The target is a PqqD family protein from Pajaroellobacter abortibovis.

Target sequence: MRRNEVPIKIAQDVHARAFDEELIILDLNGGVYYALDPIGARIWEGITRNIPLEEIIEAISIDYDESKERVKEDTLLLIKELEDQKLVIHTPTALSG

Starting antibody Fv, numbered sequentially along each chain: VH: EVQLVESGGGLVKPGGSLKLSCTASGFTFSDYAMSWVRQTPEKRLEWVAFIKRSGNEAYYPDTVKGRFTISRDNAENTLYLQMSSLKSEDTAIYYCARDSVIGIEYWGLGTTLTVSS VL: DIQMTQSPSSLSASLGGRVTITCKASQDIFAFLAWYQHKPGKGPRLLIHYAKMLHPGIPSRFSGSGSGRDYSFSISNLEPEDVATYYCLQIGNGYSFGAGTKLELK

All structures and binding effects described here come from computational prediction, not measurement.

## Mutant 1

Is heavy R53E affinity-enhancing, affinity-reducing or affinity-neutral?

Prediction: Strongly affinity-reducing. Heavy Arg53 lies against target Asp20 and Glu21, forming a salt bridge with Asp20. With glutamate, no reliable complex emerges, probably because this acidic loop repels it.

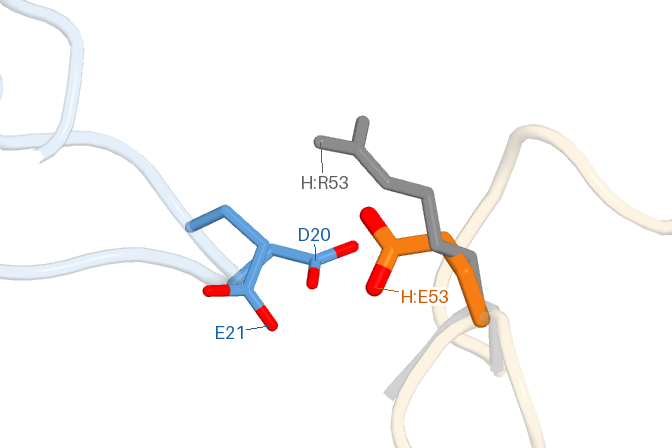
Heavy R53E overlaid on the earlier pose near target Asp20 and Glu21, with the old side chain gray, the new one orange and target residues blue. The close-ups each come from a single predicted structure, whose polar contacts are dashed; the description keeps to bonds found in a majority of the models.

## Mutant 2

Is binding impaired by light K52R + Y95H?

Prediction: No, it is enhanced. Light Arg52 only grazes target Leu28, as lysine did, and light His95 loses tyrosine's faint contact with target Phe19. The gain may come from shifts elsewhere, as heavy Ser54 hydrogen-bonds to target Glu21 and light Met53 meets target Gly31. Both swaps carry forward.

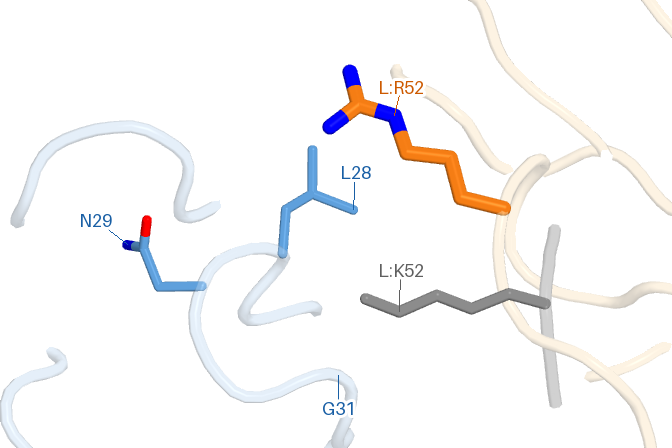
Light K52R near target Leu28, Asn29 and Gly31.

## Mutant 3

What does heavy V101R do to binding?

Prediction: Improvement. In CDR-H3, arginine keeps valine's packing against target Phe19, Ile24 and Tyr33 and adds a salt bridge to target Glu22. Its long stem seems to suit the hydrophobic patch while its charged tip reaches the acid. The swap is kept.

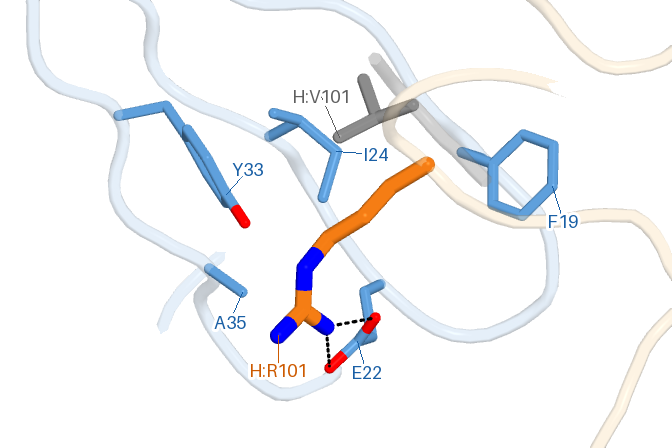
Heavy V101R among target Phe19, Glu22, Ile24 and Tyr33.

## Mutant 4

How does heavy F50H + D99F classify for affinity?

Prediction: Strongly affinity-reducing. Both original residues rest against target Phe19. Heavy Phe99 still does, but the more polar heavy His50 does not, and heavy Ala33 loses target Phe19 and Asp20. The fit around Phe19 is probably disturbed, though either swap could be responsible.

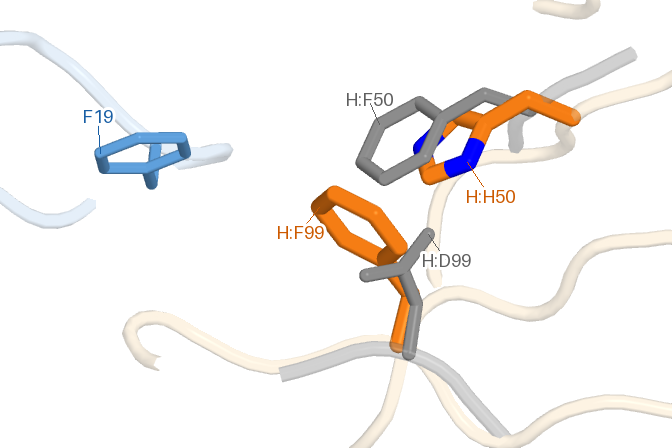
Heavy F50H and D99F around target Phe19.

## Mutant 5

Does heavy S100D + I102V + light H95Y impair binding?

Prediction: No, it enhances it. Heavy position 100 still skims target Phe19, heavy 102 still packs against target Tyr33, and the restored light Tyr95 brushes target Arg17 and Phe19. Heavy Arg101 gains a backbone hydrogen bond to target Arg17, suggesting a better-seated CDR-H3. No swap can be credited alone, and together they give the best design so far.

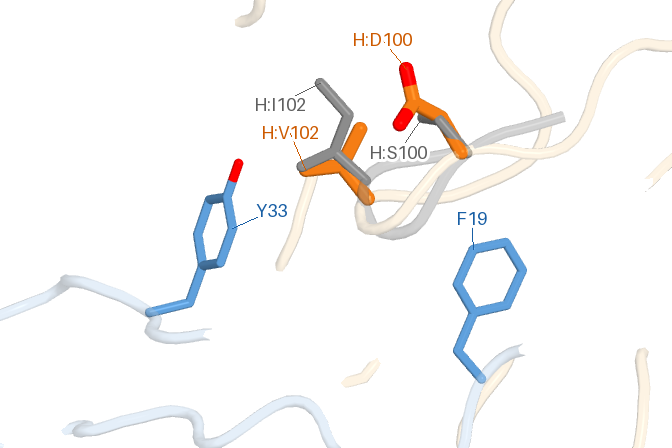
Heavy S100D and I102V beside target Phe19 and Tyr33.

## Mutant 6

What verdict describes binding after heavy S54G + R101G + light Y50M?

Prediction: Decline. Heavy Gly101 keeps the backbone bond but gives up arginine's hydrophobic packing and its salt bridge to target Glu22. Light Met50 holds target Leu26 but loses Tyr33, and heavy Gly54 drops a faint contact with target Glu21. The lost packing plausibly contributes.

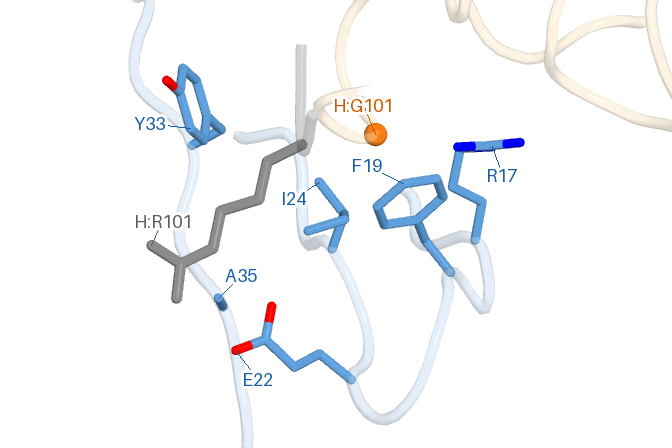
Heavy R101G near target Arg17, Phe19, Glu22, Ile24 and Tyr33.

## Mutant 7

Which affinity category fits heavy Y32R + R101V + light Y50E?

Prediction: Strongly affinity-reducing. Heavy Val101 retains the packing but cannot pair with target Glu22, and heavy Arg32 loses tyrosine's slight contact with target Asp20. Light Glu50 loses target Tyr33 and puts a charge beside target Leu26, probably an unfavorable setting. The effects cannot be separated.

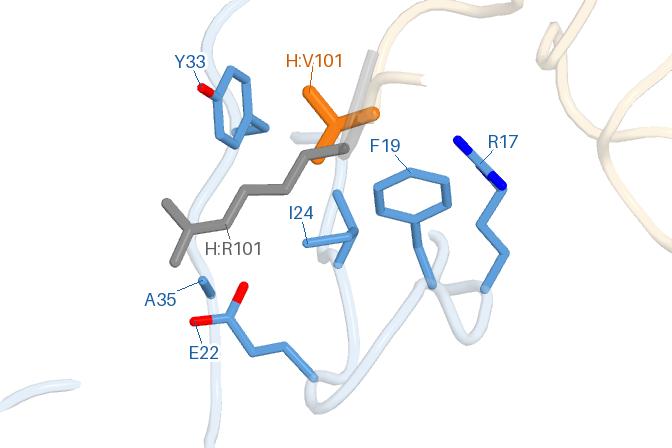
Heavy R101V near target Arg17, Phe19, Glu22, Ile24 and Tyr33.

## Mutant 8

Is binding impaired by light A31I?

Prediction: Yes, severely. Light Ala31 in CDR-L1 sits against target Leu28, and isoleucine reaches Leu26 as well. However, heavy Ala33 and Arg101 both lose target Phe19, suggesting that the added bulk shifts the antibody out of position.

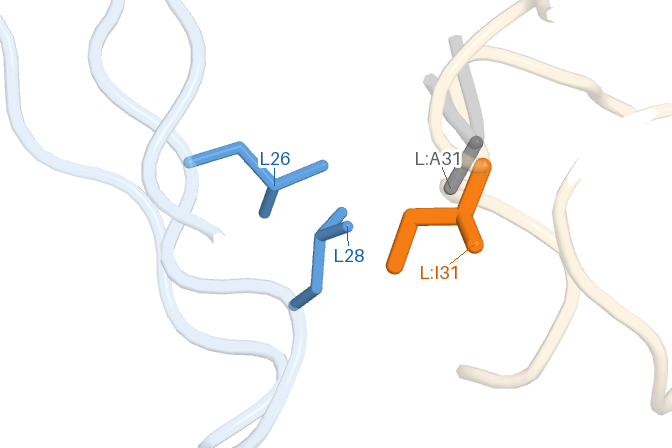
Light A31I beside target Leu26 and Leu28.

## Mutant 9

What is the binding consequence of heavy R53K + light H55Q?

Prediction: Negligible. Heavy Lys53 keeps the packing and backbone hydrogen bond with target Asp20. Its salt bridge is gone, but one between heavy Lys52 and target Glu21 may compensate. Light position 55 makes no lasting contact either way. The best design so far stands.

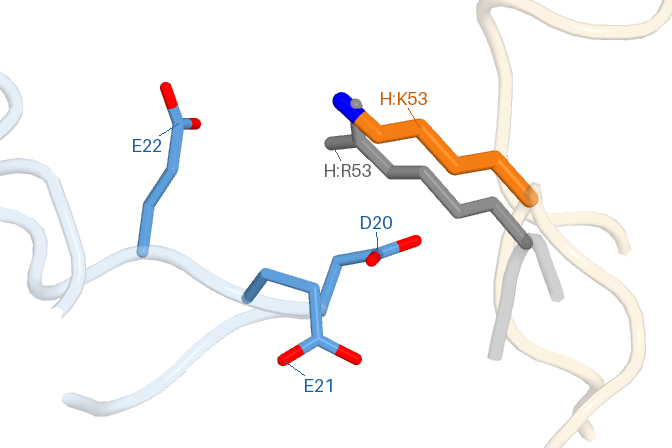
Heavy R53K near target Asp20, Glu21 and Glu22.

## Mutant 10

Does light Y50I enhance affinity, reduce it or leave it alone?

Prediction: It reduces it sharply. Light Tyr50 in CDR-L2 spans target Leu26 and Tyr33, whereas isoleucine reaches only Leu26. Light Met53 also loses target Gly31 and Val32. Hydrophobicity alone seems insufficient here without the reach of a ring.

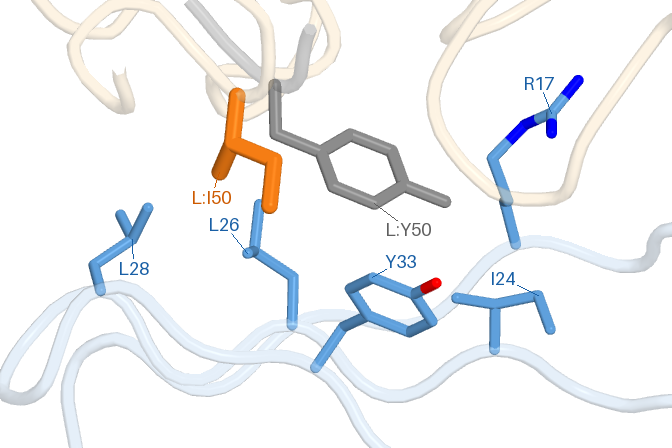
Light Y50I near target Ile24, Leu26, Leu28 and Tyr33.

## Mutant 11

Does heavy D31S + R53K impair binding?

Prediction: No, it is preserved. Heavy position 31 has no stable target contact before or after. Heavy Lys53 again holds target Asp20 without the salt bridge, and this time no replacement appears, so that particular pairing seems dispensable. Neither swap is adopted.

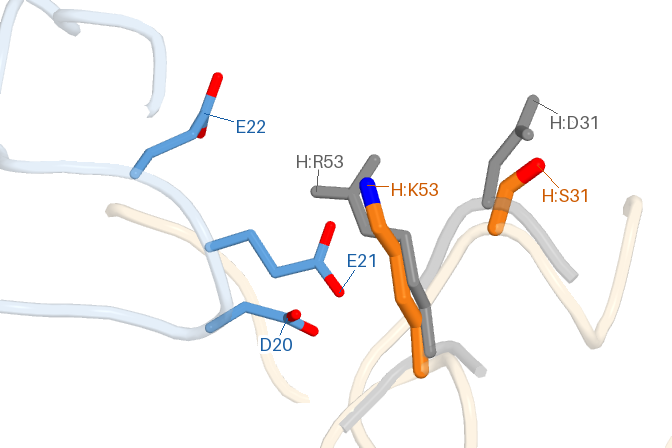
Heavy D31S and R53K with target Asp20, Glu21 and Glu22.

## Mutant 12

What, is the effect of light F30L on binding?

Prediction: Negligible. Leucine rests against target His15 as phenylalanine does, so this contact apparently needs no aromatic ring. The best design so far keeps light Phe30.

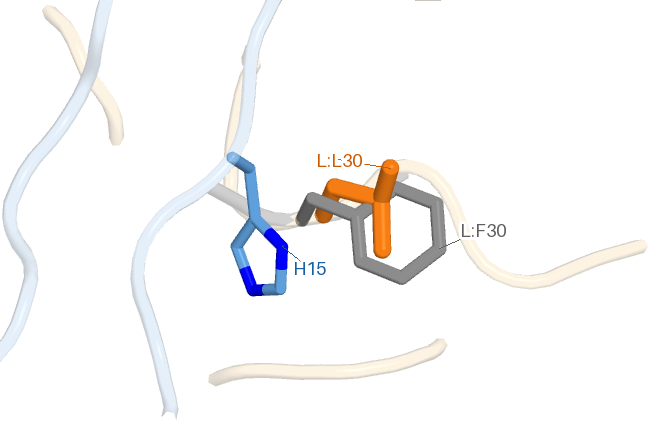
Light F30L beside target His15.

## Mutant 13

How does heavy R53K alone classify for affinity?

Prediction: Affinity-neutral. The backbone bond and packing with target Asp20 survive, the salt bridge goes, and heavy Lys52 pairs with target Glu21. Given the result with glutamate, positive charge seems to matter more than which basic residue supplies it. Heavy Arg53 stays.

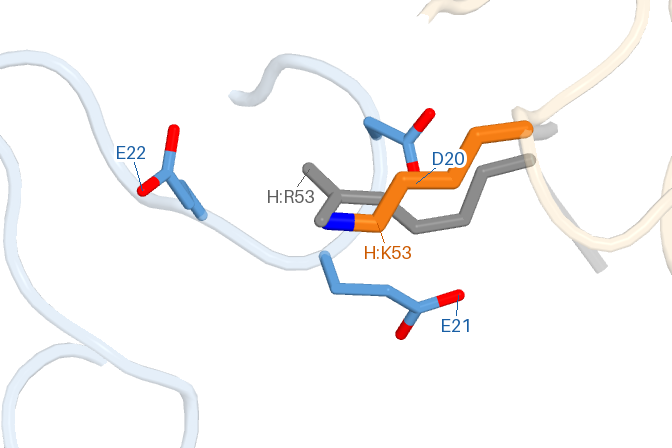
Heavy R53K by target Asp20, Glu21 and Glu22.

## Mutant 14

Is binding impaired by heavy D100E + light A31R + R52Y?

Prediction: Yes, greatly. Heavy Glu100 skims target Phe19 as aspartate did. Light Arg31 adds a hydrogen bond to the backbone of target Leu28, and light Tyr52 trades a faint Leu28 contact for packing on target Gly31. These contacts do not explain the drop, though bulk at light 31 is again a suspect.

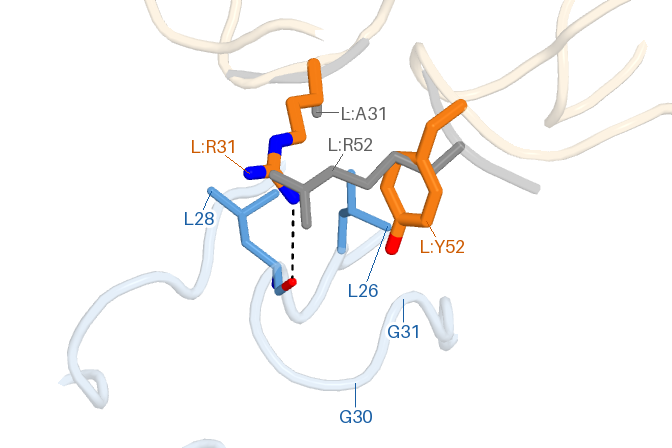
Light A31R and R52Y near target Leu26, Leu28, Gly30 and Gly31.

## Mutant 15

Which word sums up binding after heavy R53L + light F32W?

Prediction: Collapse. No credible bound arrangement is found. Leucine removes the positive charge facing target Asp20, while tryptophan may crowd the site where light Phe32 fits against target His15, Ala16, Arg17 and Leu26. Either could be the cause.

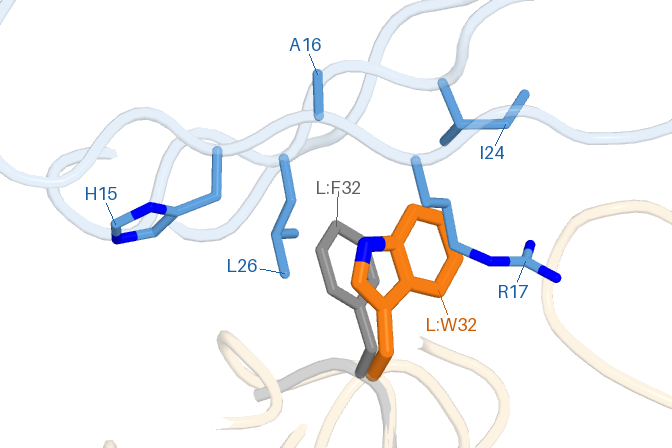
Light F32W overlaid on the earlier pose near target His15, Ala16, Arg17 and Leu26.

## Mutant 16

Which affinity category fits heavy F50A + light A31R?

Prediction: Strongly affinity-reducing. The complex cannot be modelled with confidence. Alanine removes the ring that meets target Phe19, and arginine again enlarges the residue beside target Leu28. Both are plausible liabilities, but neither is tested alone.

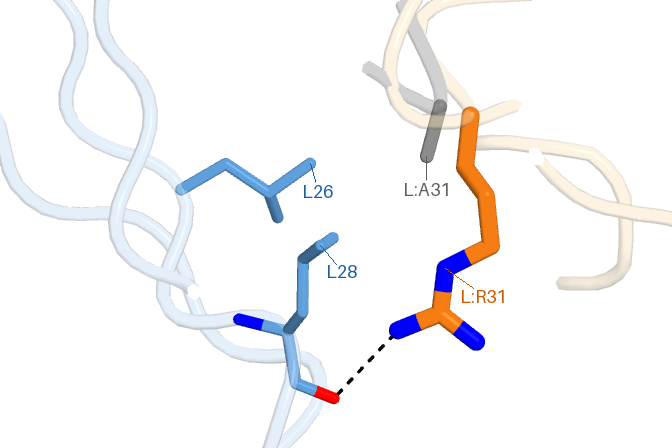
Light A31R near target Leu26 and Leu28.

## Mutant 17

Does light F30S + Y50F impair binding?

Prediction: No, it is preserved. Even a small serine at light 30 maintains contact with target His15. Light Phe50 spans target Leu26 and Tyr33 as tyrosine does, suggesting that the ring matters more than the hydroxyl. Neither swap carries forward.

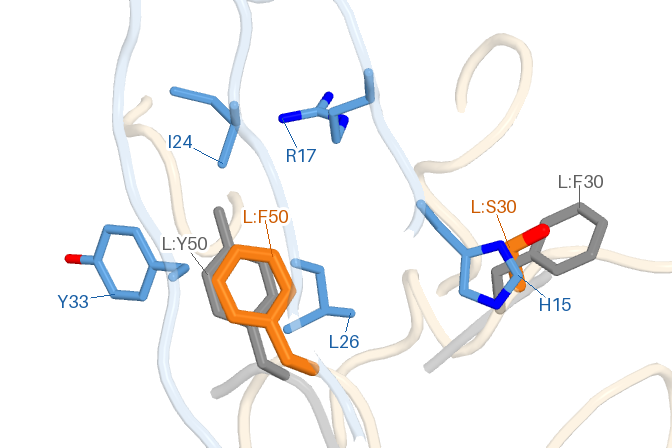
Light F30S and Y50F with target His15, Leu26 and Tyr33.

## The overall best design

Mutant 5 is the best overall, differing from the start by heavy S100D + V101R + I102V + light K52R. It is predicted to bind far better than the starting antibody, with moderate confidence in the modelled interface.

Final sequence: VH: EVQLVESGGGLVKPGGSLKLSCTASGFTFSDYAMSWVRQTPEKRLEWVAFIKRSGNEAYYPDTVKGRFTISRDNAENTLYLQMSSLKSEDTAIYYCARDDRVGIEYWGLGTTLTVSS VL: DIQMTQSPSSLSASLGGRVTITCKASQDIFAFLAWYQHKPGKGPRLLIHYARMLHPGIPSRFSGSGSGRDYSFSISNLEPEDVATYYCLQIGNGYSFGAGTKLELK

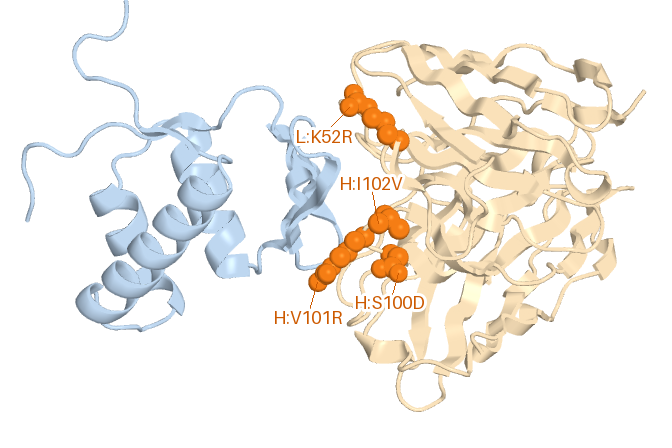
The final complex, with the target pale blue, the binder pale orange and side chains that differ from the start as orange spheres.

## What the target wants

The predictions favor hydrophobic cover for the target's strands and positive charge by its acidic stretch. Heavy Arg101 supplies both, lying across target Phe19, Ile24 and Tyr33 while pairing with Glu22. Heavy 53 favors arginine or lysine beside target Asp20. Heavy Phe50 and Asp99, which meet target Phe19, are safest retained, as is light Phe32, although each is changed only in combination.

Light 50 favors tyrosine or phenylalanine to span target Leu26 and Tyr33. Light 31 favors staying small, while light 30 tolerates leucine or serine.

The models argue against an acid at heavy 53, loss of the ring at light 50 and bulk at light 31, where even added contacts come with weaker predicted binding.